# Substitutions in a minibinder against a gene transfer agent family protein

The target is a gene transfer agent family protein from Rhodobacterales.

Target sequence: MVNPYRGEAELVIGGVAYVMRLPLGVLAELEAEMKADSLMDMVQRFEAGGFSARDLISLLKAGLRGGGNEVTLDVDGGPIVAAQAAAKLLAVTFAVPE

Starting binder sequence: SERRRVERMVKRNFRYFRRKAEKKFSEEEVEEMMRELERRLERLLREYDDPEIIYKDLFRNAFDIIEEQKEKNQ

Predicted complex (target, then binder):
Amino acid sequence: MVNPYRGEAELVIGGVAYVMRLPLGVLAELEAEMKADSLMDMVQRFEAGGFSARDLISLLKAGLRGGGNEVTLDVDGGPIVAAQAAAKLLAVTFAVPE
Amino acid sequence: SERRRVERMVKRNFRYFRRKAEKKFSEEEVEEMMRELERRLERLLREYDDPEIIYKDLFRNAFDIIEEQKEKNQ
Repeated sequence: MVNPYRGEAELVIGGVAYVMRLPLGVLAELEAEMKADSLMDMVQRFEAGGFSARDLISLLKAGLRGGGNEVTLDVDGGPIVAAQAAAKLLAVTFAVPE
Repeated sequence: SERRRVERMVKRNFRYFRRKAEKKFSEEEVEEMMRELERRLERLLREYDDPEIIYKDLFRNAFDIIEEQKEKNQ
């Protein structure tokens, strides 16, 4: 069960719901992976719809790691569901509007 | 260390925030916004011990400052 007040979001893979989180260490790694000037730049690009499939995959992989999961990223419902999950993860992490 | 990592992340976000603000607001407005961001960081450092909470709340406060300045200019 996810708790958005704890910065948790859900991703379903193979019919199983996994908890995603972005703790500080994972956020630092993600900033480096995405070649962003800052995490603020990353979030603004995502909100503006300027993210790539690579960025989306990096974010969800980071979220799964941050939630303590060891699972291969293969989102039930495909790229639209993946994008919705990513948006939710950022919203609960930073309390920004979706 | 985690503290040193947070300090680097905060410094990067301050630089980014200034650059974004400079594109929309006057130099005097930007300087006041930067002072306000620093005041909010100081408050968060007094109120919280957890670097993750401090960083994430500061991030939200940065967006709030931009929105507040837009409202002042309307």

All structures and outcomes here are computed predictions, and no binding has been measured.

## Candidate 1

Problem: Is the binder with Tyr16→Asp in helix 1 and Asp57→Lys in helix 3 a weaker or stronger partner for the target than the starting design?

Solution: Far stronger, the prediction suggests. The starting design cannot be placed reliably on the target, so there are no earlier contacts to compare. Lys57 now rests against target Val96 and hydrogen-bonds to its backbone. Asp16 meets target Ser38, although it also lies near the like charge of target Glu31. Either substitution could be responsible, and both enter the baseline, the best design so far, on which each next candidate is built and judged.

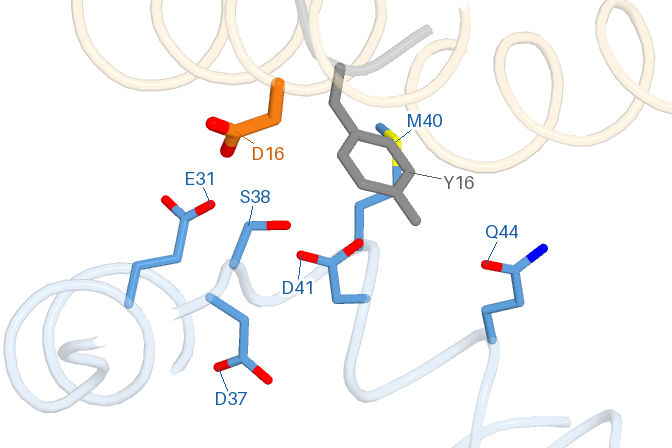
Tyr16→Asp near target Glu31 and Ser38, with the old side chain gray, the new one orange and target residues blue. The close-ups each come from a single predicted structure, whose polar contacts are dashed; the text goes by what most predictions agree on, which may be fewer bonds.

## Candidate 2

Problem: What is the likely effect of Asn13→Leu in helix 1?

Solution: A predicted gain in binding. Polar Asn13 only grazes target Met40, whereas leucine packs against it, probably giving the methionine a better hydrophobic partner. Leu13 joins the baseline.

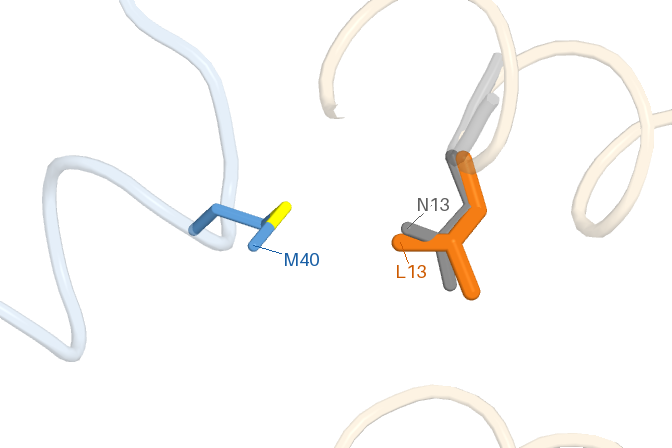
Asn13→Leu beside target Met40.

## Candidate 3

Problem: Should Glu52→Val with Lys70→Thr, both in helix 3, be considered a downgrade from the baseline?

Solution: Yes, a predicted downgrade. Glu52 forms a salt bridge with target Arg21 and lies against target Pro23 and Leu24, while valine keeps only a faint touch on Leu24. Neither residue at binder position 70 has a lasting target contact, so the change at 52 is the likelier cause. Neither substitution is kept.

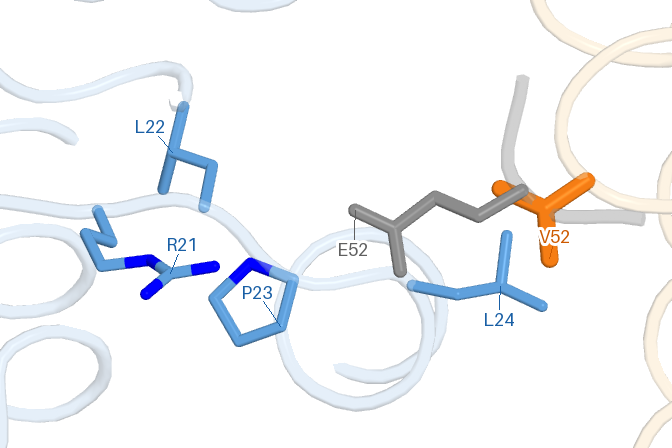
Glu52→Val beside target Arg21, Pro23 and Leu24.

## Candidate 4

Problem: True or false: combining Arg5→Gln and Val6→Leu in helix 1, Tyr48→Gly in a loop and Phe63→Met in helix 3 strengthens binding.

Solution: True, predicted binding improves. Gln5 keeps target Leu24 but loses Gly25, Leu6 eases away from target Leu24, and Gly48 gives up a marginal contact with target Glu98. Met63 covers target Met40, Val43 and Gln44, as phenylalanine does.

Elsewhere, binder Glu52 gains a hydrogen bond to the target backbone at Leu24, and binder Lys56 reaches target Leu27. The binder may be seated better, but no single substitution can be credited. All four enter the baseline.

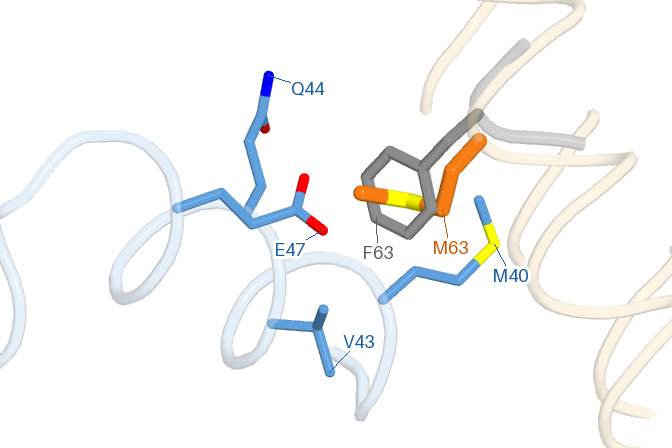
Phe63→Met beside target Met40, Val43 and Gln44.

## Candidate 5

Problem: Does Leu13→Phe in helix 1 make a weaker or stronger partner for the target?

Solution: Weaker, by prediction. Both side chains contact target Met40, but binder Arg60 loses its packing against target Phe94. The bulkier ring may shift how the binder sits. Leu13 stays.

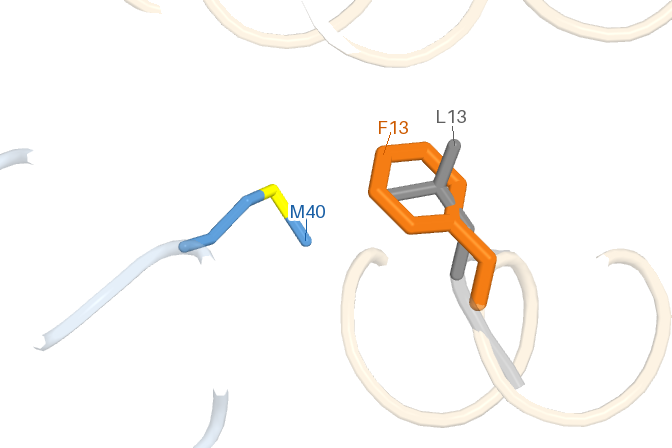
Leu13→Phe beside target Met40.

## Candidate 6

Problem: What is Glu52→Ile in helix 3 likely to do?

Solution: A large loss in binding is predicted. Isoleucine still lies against target Pro23 and Leu24, but cannot form the salt bridge to Arg21 or the hydrogen bond to the Leu24 backbone. Binder Lys56 also loses its hold on target Leu22 and Leu27. This site seems to need the carboxylate's polar bonds, and Glu52 stays.

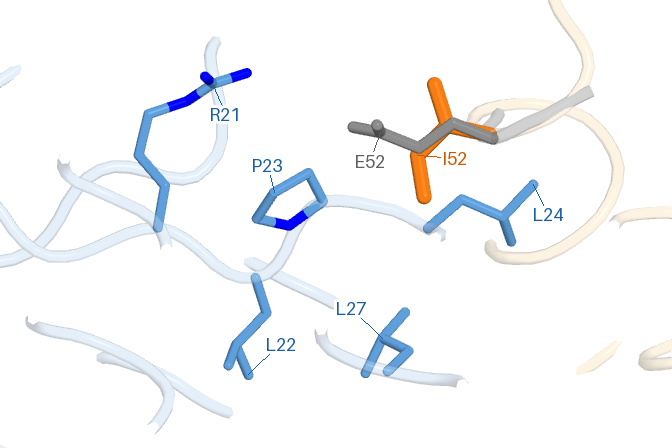
Glu52→Ile beside target Arg21, Pro23 and Leu24.

## Candidate 7

Problem: Does Phe59→Val in helix 3 count as a downgrade from the baseline?

Solution: Yes, a large computed downgrade. Phe59 spans a hydrophobic patch of target Leu39, Met40, Val43 and Phe94. Valine reaches only Phe94 and probably leaves the patch underfilled, even though binder Tyr55 picks up target Leu39. Phe59 is retained.

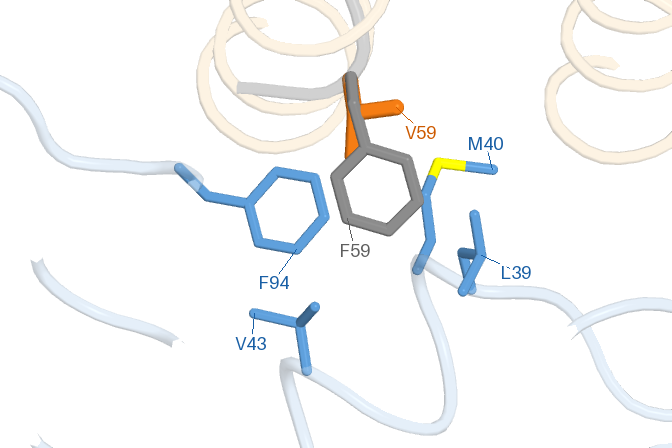
Phe59→Val among target Leu39, Met40, Val43 and Phe94.

## Candidate 8

Problem: True or false: Lys20→Ile in helix 1 strengthens binding.

Solution: False; predicted binding is essentially unchanged. Lysine's salt bridge to target Asp41 and hydrogen bond to target Gln44 give way to packing against Met40 and Asp41. Binder Gln5 also reaches target Ala28, and binder Arg19 hydrogen-bonds to target Ser38. The gains may offset the losses. The baseline keeps Lys20.

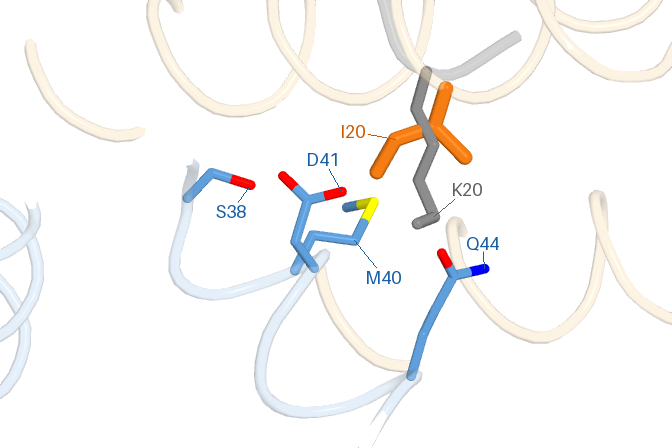
Lys20→Ile beside target Met40, Asp41 and Gln44.

## Candidate 9

Problem: With Gln5→Phe and Lys20→Arg, both in helix 1, is the binder a weaker or stronger partner?

Solution: Weaker, as modelled. Phe5 touches target Leu24 just as glutamine does. Arg20 preserves the salt bridge to target Asp41 and leans on target Met40 and Gln44, but lacks lysine's hydrogen bond to Gln44. Candidate 8 loses that bond without penalty, so the contacts offer no clear explanation. Both substitutions are dropped.

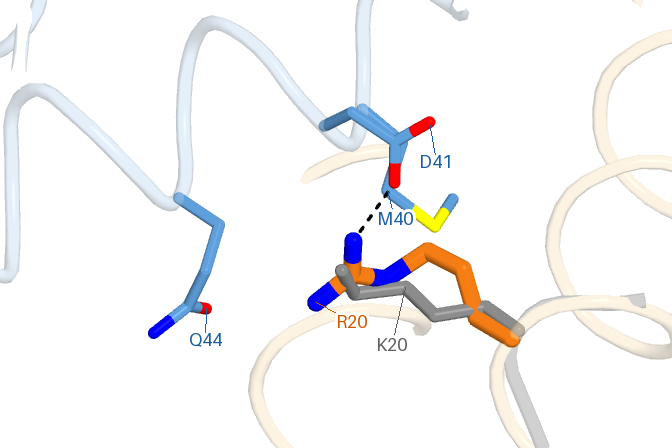
Lys20→Arg beside target Met40, Asp41 and Gln44.

## Candidate 10

Problem: What is the likely effect of Leu13→Ile in helix 1?

Solution: No real change is predicted. Isoleucine only brushes target Met40, where leucine packs, and binder Phe17 loses that contact. Perhaps in compensation, binder Lys20 meets Met40 and binder Arg60 hydrogen-bonds to the target backbone at Phe94. Leu13 remains.

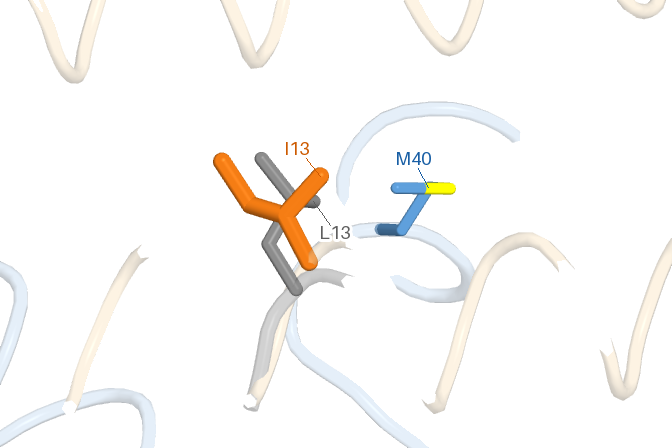
Leu13→Ile beside target Met40.

## Candidate 11

Problem: Is Phe59→Met with Arg60→Val, both in helix 3, a step down from the baseline?

Solution: Yes, a large predicted step down. Met59 keeps most of the ring's partners but misses target Val43. Val60 still touches target Phe94 but cannot replace arginine's salt bridge to target Glu47, and the bridge from binder Arg12 to target Glu31 also disappears. Lost packing and lost charge pairing may both contribute. Neither substitution is kept.

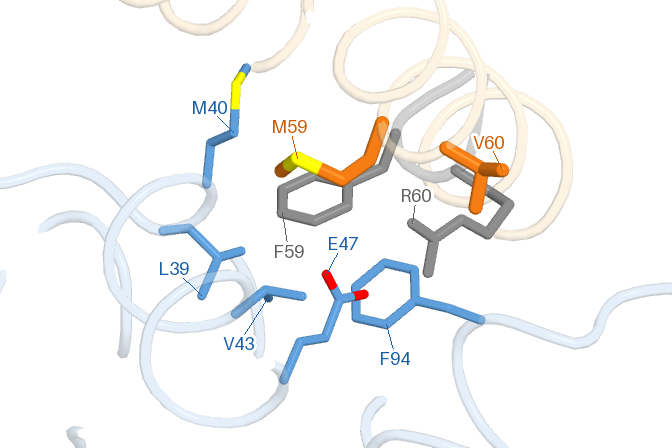
Phe59→Met and Arg60→Val near target Val43, Glu47 and Phe94.

## Candidate 12

Problem: True or false: Met63→Tyr in helix 3 strengthens binding.

Solution: False; computed binding gets weaker. Tyrosine hydrogen-bonds to target Glu47 but leaves methionine's place against target Met40, Val43 and Gln44. Binder Arg12 loses its salt bridge and binder Glu52 its hydrogen bond. Phenylalanine can occupy the original place, so the added hydroxyl may be what redirects the ring. Met63 stays.

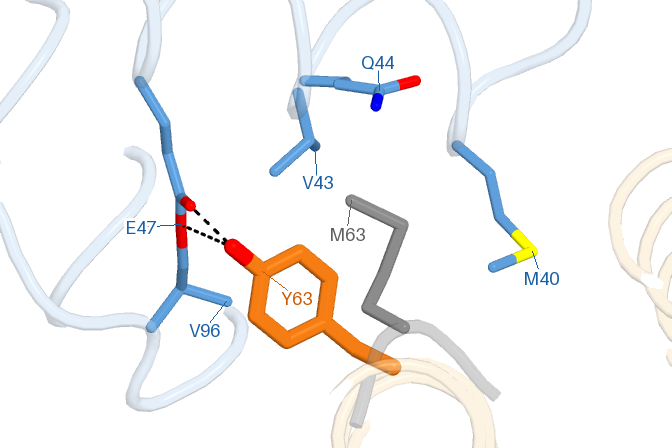
Met63→Tyr beside target Met40, Val43, Gln44 and Glu47.

## Candidate 13

Problem: Does Asp16→Tyr in helix 1, with Lys56→Ser, Arg60→Lys and Met63→Phe in helix 3, give a weaker or stronger partner?

Solution: Far weaker, the prediction indicates. Short Ser56 hydrogen-bonds to the target backbone at Thr93 instead of Leu22 and no longer reaches target Leu27. Lys60, though still positive, loses the salt bridge to target Glu47. Tyr16 keeps target Ser38 and adds a hydrogen bond to the target backbone at Asp37, while Phe63 keeps methionine's partners. Positions 56 and 60 are plausible causes, but neither is isolated. The baseline stands.

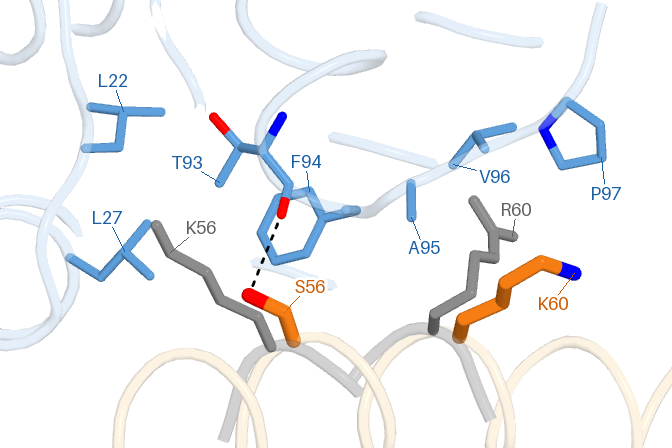
Lys56→Ser and Arg60→Lys near target Leu22, Leu27, Thr93 and Phe94.

## Candidate 14

Problem: What is likely to follow from Gln5→Arg in helix 1 and Lys57→Arg in helix 3?

Solution: Essentially the same predicted binding. Arg5 keeps target Leu24 and adds Gly25, while Arg57 trades packing against target Val96 for a glancing contact with Pro97. Both sites may tolerate different long polar side chains, or the effects may cancel. Neither substitution is adopted.

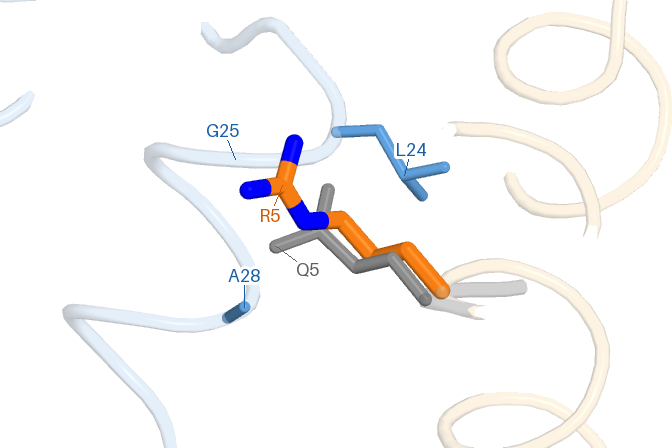
Gln5→Arg beside target Leu24, Gly25 and Ala28.

## Candidate 15

Problem: Should Leu13→Phe in helix 1 with Ile66→Met in helix 3 be considered a downgrade?

Solution: Yes, a modelled downgrade. Phe13 still meets target Met40, and binder position 66 merely moves its light touch from Met40 to target Gln44. Binder Glu52 loses its hydrogen bond and, as in candidate 5, binder Arg60 leaves target Phe94. Phe13 alone could therefore account for the result. Both substitutions are dropped.

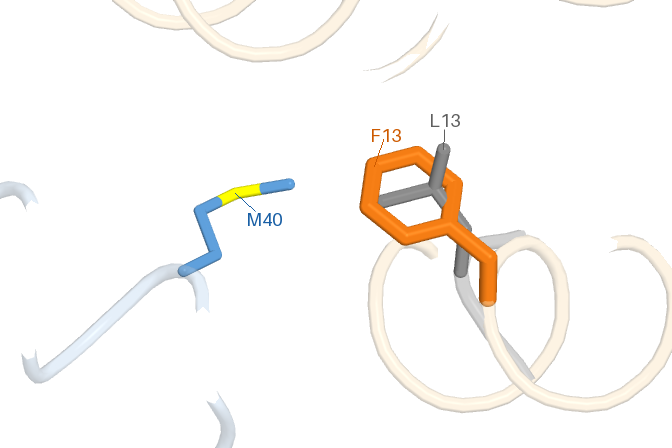
Leu13→Phe next to target Met40.

## Candidate 16

Problem: True or false: Gln5→Glu and Met9→Leu in helix 1, with Lys56→Gly and Phe59→Met in helix 3, strengthen binding.

Solution: False; binding is expected to weaken. Glu5 keeps target Leu24, but Leu9 loses target Leu27 and Met59 loses target Val43. Gly56, with no side chain, gives up target Leu27 and the hydrogen bond to the Leu22 backbone, and it may also loosen the helix. These effects cannot be separated, and the baseline is unchanged.

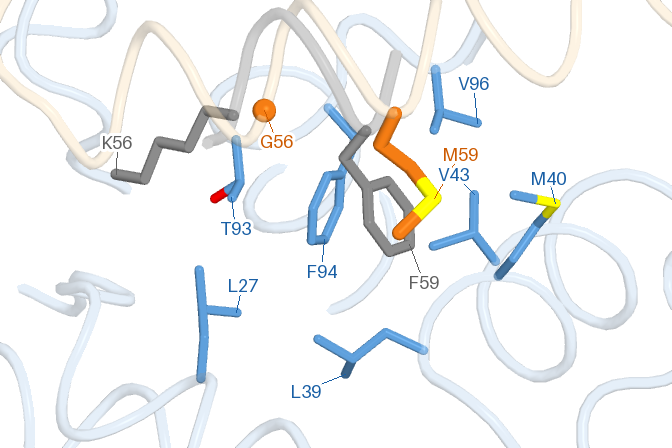
Phe59→Met and Lys56→Gly near target Leu27, Val43, Thr93 and Phe94.

## Candidate 17

Problem: Is the variant with Met9→Val in helix 1 and Tyr55→Met in helix 3 a weaker or stronger partner?

Solution: Far weaker, by prediction. Both smaller side chains keep target Leu24 but lose Leu27. Polar links from binder Arg12, Glu52 and Lys56 to target Glu31, Leu24 and Leu22, respectively, also vanish. Packing around Leu27 may help align those bonds. Met9 and Tyr55 stay.

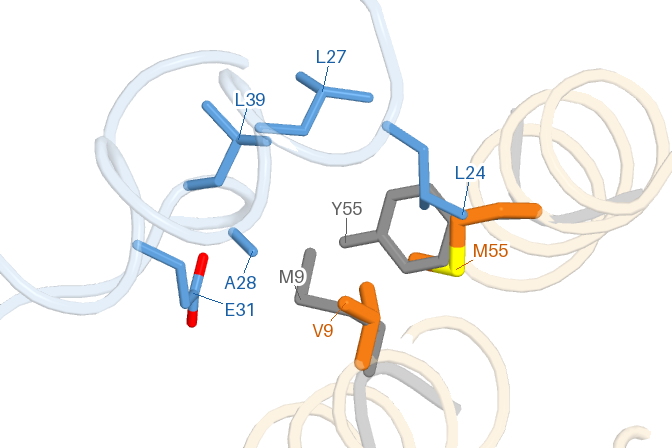
Met9→Val and Tyr55→Met near target Leu24, Leu27 and Ala28.

## Candidate 18

Problem: What is the likely effect of Phe59→Trp in helix 3?

Solution: A large predicted loss in binding. Tryptophan keeps target Met40, Val43 and Phe94 but loses Leu39, and binder Arg12, Glu52 and Arg60 also lose interactions. Since the smaller valine fares poorly too, this patch probably selects for shape as well as hydrophobicity. Phe59 is retained.

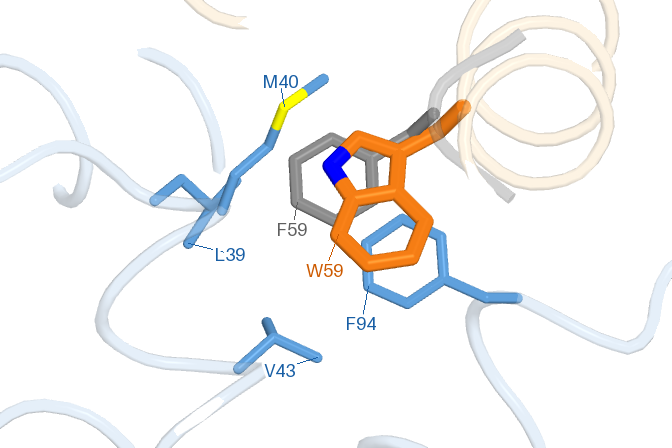
Phe59→Trp among target Leu39, Met40, Val43 and Phe94.

## What the target wants from a binder

Candidate 4 is the best design overall, with a confidently modelled interface and far better predicted binding than the start. It carries Arg5→Gln, Val6→Leu, Asn13→Leu, Tyr16→Asp, Tyr48→Gly, Asp57→Lys and Phe63→Met.

Final sequence: SERRQLERMVKRLFRDFRRKAEKKFSEEEVEEMMRELERRLERLLREGDDPEIIYKKLFRNAMDIIEEQKEKNQ

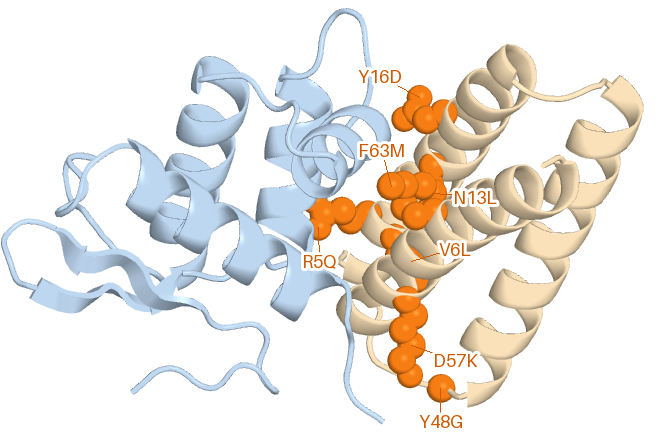
The final complex, with the target pale blue, the binder pale orange and side chains that differ from the start as orange spheres.

The predictions favor closely fitted hydrophobic side chains on binder helices 1 and 3. Phenylalanine at 59 suits target Leu39, Met40, Val43 and Phe94, supported around Met40 by methionine at 63 and leucine or isoleucine at 13. Binder Met9 and Tyr55 cover target Leu24 and Leu27, though their value is inferred from combined substitutions.

Among polar residues, the clearest preference is for glutamate at binder position 52, facing target Arg21 and the Leu24 backbone. Combined substitutions also favor binder Lys56 reaching the target backbone at Leu22, binder Arg60 pairing with target Glu47, and binder Asp16 together with Lys57. Binder positions 5 and 20 allow some variation.

The predictions argue against valine or tryptophan at 59, phenylalanine at 13, tyrosine at 63 and hydrophobic replacements for Glu52. Less certainly, they argue against shortening the side chains at 9, 55, 56 and 60.